Mutating an antibody Fv against an Acinetobacter immunity protein

The target was the immunity protein 63 domain-containing protein from Acinetobacter: MLTFSEIQAKVDQICEKIGLEKKRVWPAVQNDGAPYVLIHENKYWYISEERGEVVFEKTTKDFEELLYWIMDDFISSYSFDFELKNRTRGQDFRRIAFSKQIELFGLINDEWKVKKENKIKKVLEIAPFVDI

The starting Fv, numbered sequentially along each chain, was: VH: QVQLVQSGAEVKKPGASVKVSCKASGYTFTSFLIHWVRQAPGQGLEWMGWISPSNGDTNYTQMFQGRVTMTRDTSISTAYMEVSRLRSDDTAVYYCARTNKRMYYSITLDVWGKGTTVTVSS VL: QSALTQPPSASGSPGQSVTISCTGTSSDGGSLGLASWYQQHPGKAPKLMIYEVSKRPSGVPDRFSGSKSGNTASLTVSGLQAEDEADYYCSSYAGGYNLVFGGGTKLTVL

Here is the predicted structure of the unmutated complex.
């Protein structure tokens, strides 16, 4: 199991590699929905809480899976902000946001890019783009 | 603490206008959309439209085109919804609600104001 | 324009299970997408109970569950309790940040 400081260092390395502003990986609840990481019971725990309620809770023994979750949150947050500031009127917001996510994951490695593309593909099968 | 605080109840006459405020706190106001939803007495939820606080862009349901205006003031993290030419059937509770950014794959309203009762009577 | 169809009412006895349906009916891509469910008690704002078809926010008991089959989403409330008596609304993404709500289902606990 990696230590919290080792997790932060790996995340910082990835952020630097892809040109994203370095962001704190939280070691404790922030109660504003920002995810945080706990290390106990020989697992990594990745939890989001808002207003005293858990929004999600995920666990893994695999450090690479934890890093993917952390970077997915950072990349998604950035990509959503990017779309809001660069909107094309009459276009589904997910077009710009998904494209930016795929671009940033691609700068990390091909495996994570494909993983995100597959998730996006499944989402679009259920909820196709609607330009209005 | 993430919350939306709405202005108080209003009583209006037909033909008047009403402007409801919705003040956000505990999060970055310009990073999320604000939706407005109304509910007439004994009726279901009726989606009215949304506003993007970052650039002021809006979209309204067809029923409200020409009668509703949604605005915001980013300096005080406040969204506004105004309905003009009020009719008695505009009597309703008007809610503001925030888009949950963790539901990125869809639009879901996770934080709601308590609602503002608007009564239109002669 | 698409609409989401819900039964107007549903009922069950304490301890039983009830399922509320939500069916998409539009040709404009208004097939049911990643459905959400809201609970509303009288005089209160709606509360998000289920998002992305089947996920629960924290604080929502696991006796509330969501599912989807084809163009129909379902909210199942198991182990009914008196406090579950409320109105329930489904909602879906309607493109361009637009939302649509179902007409609502009044759940009565007998």
């Amino acid at each position: 199991m990696l230590t919290f400081s080792e997790i932060q260092a790996k995340v910082d390395q990835i952020c630097e590699k892809i040109g994203l502003e370095k962001k704190r990986v939280w070691p404790a609840v922030q109660n504003d929905g920002a995810p945080y990481v706990l290390i106990h019971e020989n697992k990594y725990w990745y939890i989001s809480e808002e207003r005293g309620e858990v929004v999600f809770e995920k666990t893994t023994k695999d450090f690479e899976e934890l890093l993917y979750w952390i970077m997915d949150d950072f990349i998604s947050s950035y990509s959503f902000d990017f779309e809001l500031k660069n909107r094309t009127r009459g276009q589904d917001f997910r077009r710009i946001a998904f494209s930016k996510q795929i671009e940033l994951f691609g700068l990390i490695n091909d495996e994570w890019k494909v993983k995100k593309e597959n998730k996006i593909k499944k989402v679009l099968e259920i909820a196709p783009f609607v330009d209005i | 603490q993430v919350q939306l605080v709405q202005s108080g109840a209003e009583v209006k006459k037909p033909g008047a206008s009403v402007k409801v405020s919705c003040k956000a706190s505990g999060y970055t106001f310009t990073s999320f959309l604000i939706h407005w939803v109304r509910q007439a007495p004994g009726q279901g939820l009726e989606w009215m439209g949304w506003i993007s606080p970052s650039n002021g862009d809006t979209n309204y349901t067809q029923m409200f085109q020409g009668r509703v205006t949604m605005t915001r003031d980013t300096s005080i993290s406040t969204a506004y919804m105004e309905v003009s030419r009020l009719r008695s059937d505009d009597t309703a509770v008007y809610y503001c609600a925030r888009t949950n950014k963790r539901m990125y794959y869809s639009i879901t309203l996770d934080v709601w104001g308590k609602g503002t009762t608007v009564t239109v009577s002669s | 324009q698409s609409a989401l169809t819900q039964p107007p009412s549903a009922s069950g006895s304490p301890g039983q299970s009830v399922t509320i349906s939500c069916t998409g009916t539009s040709s404009d891509g208004g097939s049911l997408g990643l459905a959400s469910w809201y609970q509303q008690h009288p005089g209160k704002a709606p509360k998000l109970m289920i998002y992305e078809v089947s996920k629960r926010p924290s604080g929502v008991p696991d006796r509330f569950s969501g599912s989807k089959s084809g163009n129909t989403a379902s909210l199942t409330v198991s182990g009914l309790q008196a406090e579950d008596e409320a109105d329930y609304y489904c909602s879906s993404y309607a493109g361009g940040y637009n939302l649509v709500f179902g007409g609502g289902t009044k759940l009565t606990v007998l």

All structures and binding outcomes below were computational predictions, and none was measured.

With heavy S31→D and heavy L33→F, the first design was expected to bind less tightly than the starting Fv, which remained the incumbent. In CDR-H1, heavy S31 had hydrogen-bonded to target D81, and heavy L33 had rested against target L84. The mutant could not be placed with confidence. Aspartate may have repelled target D81, or phenylalanine may have crowded the leucine contact.

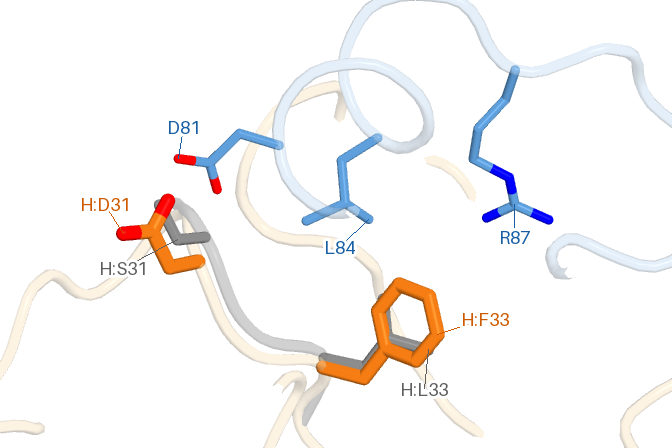
Heavy S31→D and L33→F are overlaid near target D81, L84 and R87, with old side chains gray, new ones orange and target residues blue. Here and below, any dashes link polar atoms that lie close in one sampled model; some don't hold up in repeat predictions, and the text doesn't count them.

As for heavy T58→L with light G96→F, predicted binding ended up worse, and both were dropped. Heavy T58 in CDR-H2 had only grazed target R89, as light G96 in CDR-L3 had grazed target V130. No reliable pose emerged, so neither larger side chain could be singled out.

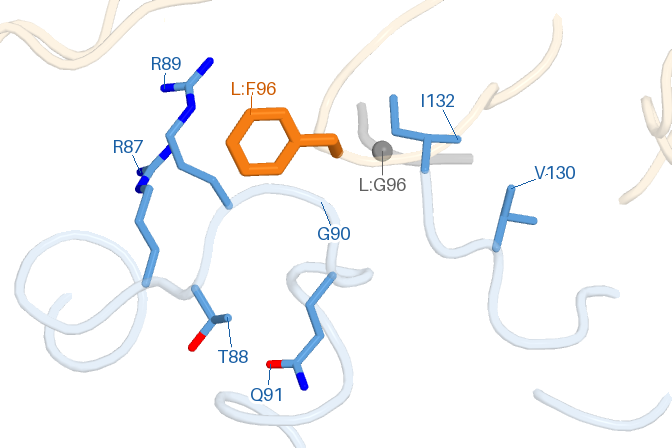
Light G96→F is shown with target residues R87 to Q91, V130 and I132.

Heavy Y104→V brought predicted binding below the incumbent's and was discarded. This CDR-H3 tyrosine had lain at the edge of target F80, F93 and F98. The mutant's position was uncertain, but a short, branched valine probably could not cover this aromatic patch as a ring could.

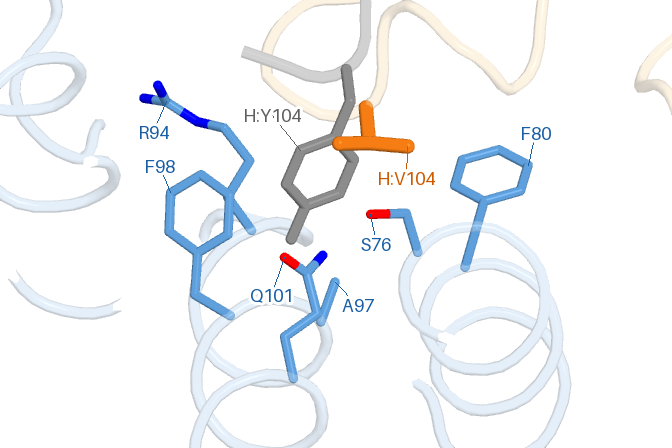
Heavy Y104→V is shown with target S76, F80, R94, F98 and Q101.

It seemed that heavy R98→K with light G96→L left predicted affinity far lower, so the incumbent stood. Heavy R98 in CDR-H3 had formed a salt bridge with target E50. Lysine kept the charge but has less reach and fewer hydrogen-bond donors, while leucine put bulk where glycine had none. Without a dependable pose, either could have been responsible.

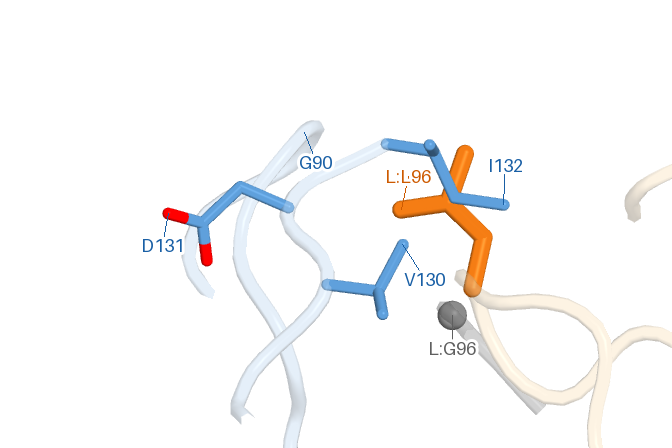
Light G96→L is overlaid beside target G90, V130, D131 and I132.

The design carrying light V53→L and light Y93→W outperformed the incumbent in prediction and replaced it. Light position 53, in CDR-L2, made no consistent target contact before or after. In CDR-L3, light Y93 had hydrogen-bonded to target D92 and packed against target D92, F93 and R94. Tryptophan kept only the packing on the latter two, and light Y97 lost touch with target R87. The broader ring may have suited the neighboring phenyl and arginine groups, although its effect was never separated from that of light V53→L.

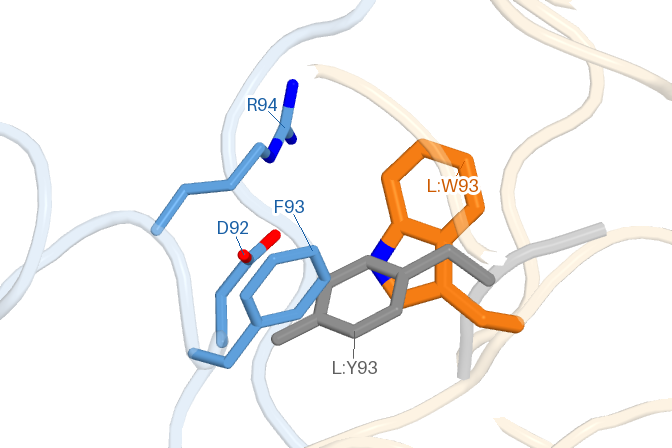
Light Y93→W is overlaid beside target D92, F93 and R94.

With light S31→T, the Fv was expected to bind about as tightly, and the serine was kept. This CDR-L1 residue had brushed target P128 and V130, and threonine settled against the proline. Meanwhile, packing was lost between heavy R102 and target G33, and between light S58 and target E53, perhaps offsetting the small gain.

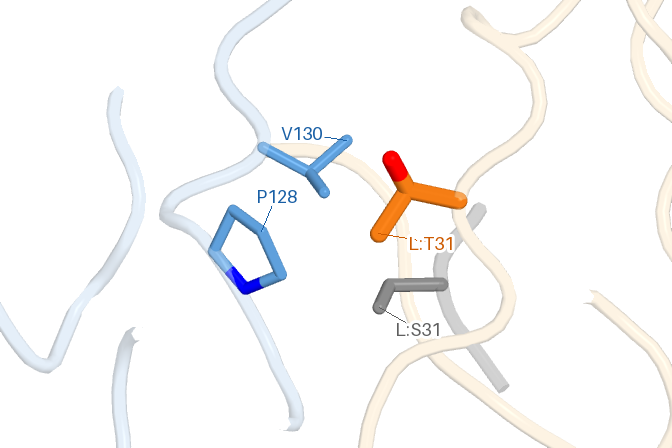
Light S31→T is overlaid beside target P128 and V130.

As for heavy Y105→L with light G30→V, modelled binding ended up much worse, and neither was retained. Heavy Y105 in CDR-H3 had lain against target F98, K119 and V123 and hydrogen-bonded to target K116, whereas light G30 in CDR-L1 had only skimmed target V130. Leucine lacks both ring and hydroxyl, a plausible cause, but the pose was unresolved and the valine may also have contributed.

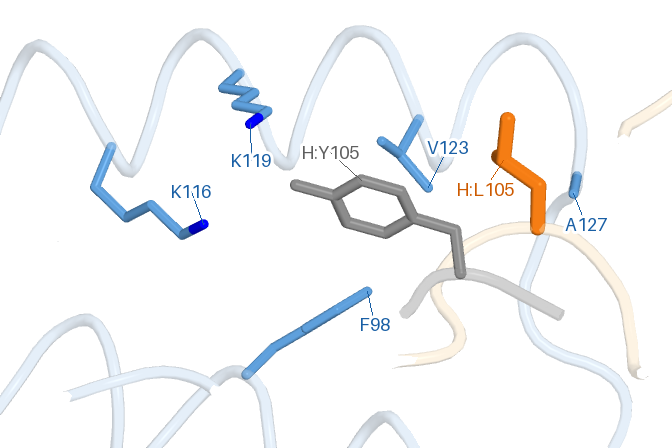
Heavy Y105→L is shown with target F98, K116, K119, V123 and A127.

Heavy M103→F sent predicted binding far below the incumbent's and was rejected. The methionine had made no lasting target contact, and the mutant had no trustworthy pose, so contacts did not explain the loss. The rigid ring may have disturbed the shape of CDR-H3.

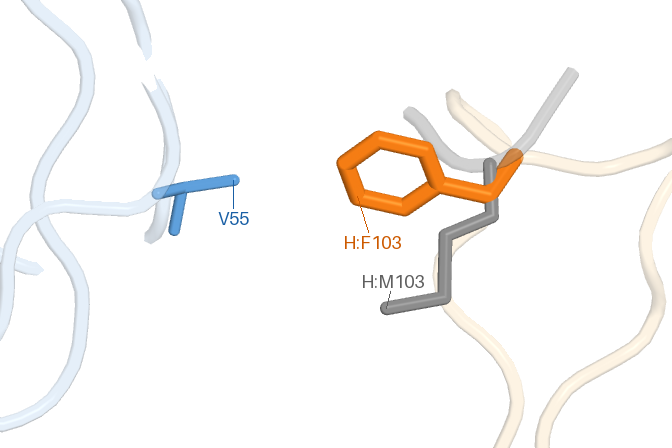
Heavy M103→F is shown with target V55.

It appeared that light G96→D left predicted affinity lower, so the glycine stayed. In the incumbent, its backbone had hydrogen-bonded to that of target Q91. Aspartate lost this bond and made only glancing contacts with target G90 to F93 and I132. Heavy L33 also parted from target L84, and heavy R102 from target G33. Together with the phenylalanine and leucine designs, this suggested that the loop needed glycine's small size or flexibility to approach closely.

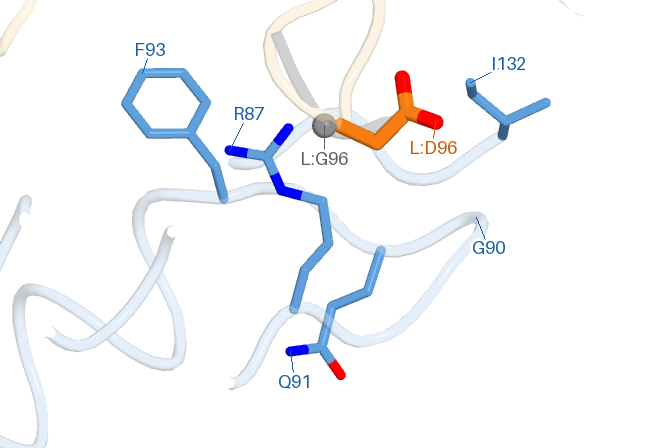
Light G96→D is shown with target R87, G90, Q91, F93 and I132.

The design carrying heavy R98→A and heavy R102→M fell well short of the incumbent in prediction and was set aside. It removed two salt bridges from CDR-H3, heavy R98 to target E50 and heavy R102 to target D73. Heavy R102 had also packed against target G33 and P35 and hydrogen-bonded to the glycine's backbone. No firm pose was found. Neutral side chains probably suited this acidic surface poorly, though the loss could not be divided between them.

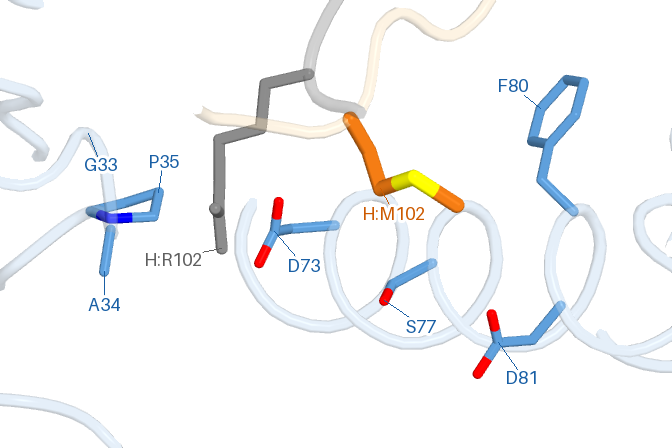
Heavy R102→M is overlaid near target G33, A34, P35, D73 and S77.

With heavy N100→E and light G33→L, the Fv was expected to bind far less tightly, and the incumbent was unchanged. Heavy N100 in CDR-H3 had sat just within reach of target E50, and light G33 in CDR-L1 had brushed target I126 and A127. Charge repulsion at the first site or crowding at the second was plausible, but the model was too uncertain to decide.

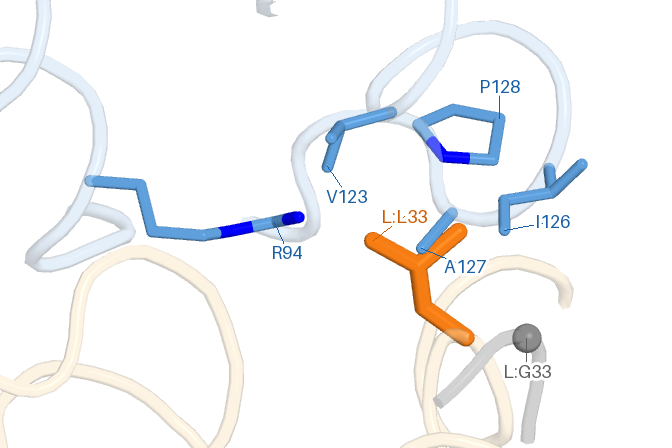
Light G33→L is overlaid near target R94, V123, I126, A127 and P128.

As for heavy D110→E with light Y97→F, predicted binding ended up much worse, and both were abandoned. Heavy D110 in CDR-H3 already lay near the like charge of target E50, and a longer acid may have sharpened the repulsion. Light Y97 in CDR-L3 had packed against target L84 and F93, and phenylalanine removed its polar tip. The mutant was not reliably positioned, leaving both explanations open.

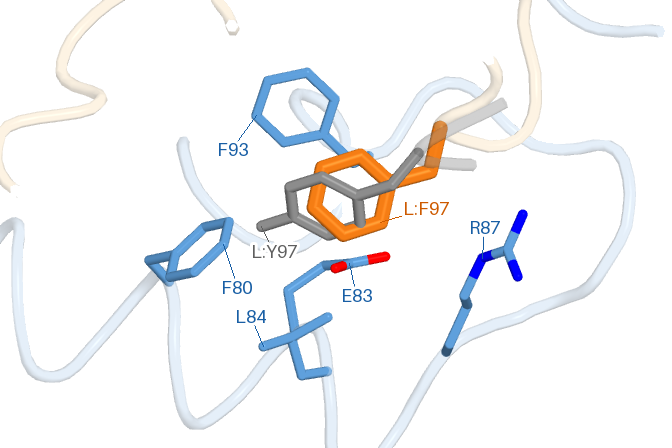
Light Y97→F is shown with target F80, E83, L84, R87 and F93.

Heavy K101→R left predicted binding level with the incumbent's and was not adopted. The CDR-H3 lysine had scarcely reached target S77, whereas arginine hydrogen-bonded to both its backbone and its side chain. Light Y97 also regained contact with target R87. The new bonds may have done little more than replace bonds to water.

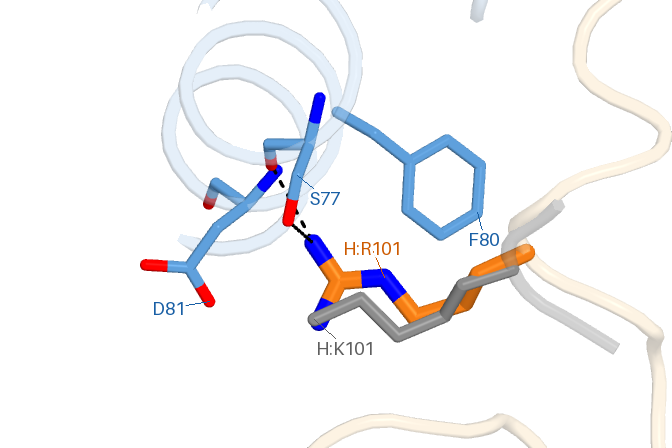
Heavy K101→R is shown with target S77, F80 and D81.

It seemed that light Y97→R left predicted affinity far higher, and this design became the incumbent. Arginine preserved the tyrosine's packing against target L84 and F93 while adding a salt bridge to target E83 and a hydrogen bond to the backbone of target F80. Its long stem and charged tip apparently suited a hydrophobic patch bordered by an acid. Elsewhere, heavy Y104 gained packing on target S77, and light D28 on target P128. Light S58 moved its hydrogen bond from the backbone of target V54 to that of target E50, and heavy R102 released target G33.

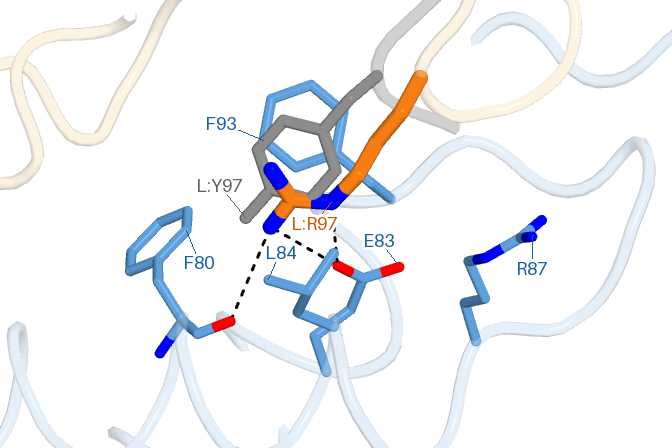
Light Y97→R is shown with target F80, E83, L84, R87 and F93.

The best design overall carried light V53→L, Y93→W and Y97→R. It was predicted to bind far better than the starting Fv, with moderate confidence in its interface. Its sequence was: VH: QVQLVQSGAEVKKPGASVKVSCKASGYTFTSFLIHWVRQAPGQGLEWMGWISPSNGDTNYTQMFQGRVTMTRDTSISTAYMEVSRLRSDDTAVYYCARTNKRMYYSITLDVWGKGTTVTVSS VL: QSALTQPPSASGSPGQSVTISCTGTSSDGGSLGLASWYQQHPGKAPKLMIYELSKRPSGVPDRFSGSKSGNTASLTVSGLQAEDEADYYCSSWAGGRNLVFGGGTKLTVL

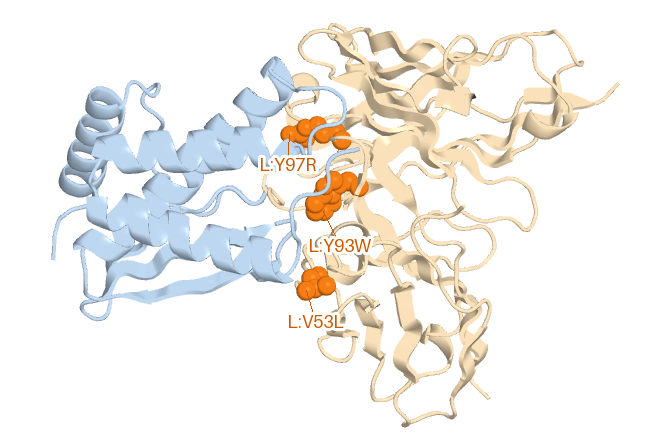
The final complex is shown with the target pale blue, the Fv pale orange and the mutated side chains as orange spheres.

Against this target, the predictions favored covering the hydrophobic surface around target F80, L84, F93 and F98 while meeting the acids at its border with positive charge. The clearest preference was arginine at light 97, paired with target E83. Arginine at heavy 102 likewise paired with target D73. Aromatic rings suited heavy 104 and 105, whose tyrosines packed on target F80 and bonded to target D73 and K116, respectively, and light 93, where tryptophan lay against target F93 and R94. Heavy L33, W50 and I107 supplied further packing. Heavy R98 appeared worth keeping, though it was only replaced in double mutants and ended near target R51 without its salt bridge.

The predictions disfavored replacing light G96, enlarging heavy M103 to phenylalanine and shrinking heavy Y104 to valine. Less certainly, because the mutations came in pairs, they argued against bulk at light G30 and G33 and against new or longer acids near target E50 and D81. Extra contacts at light 31 and heavy 101 brought no predicted benefit.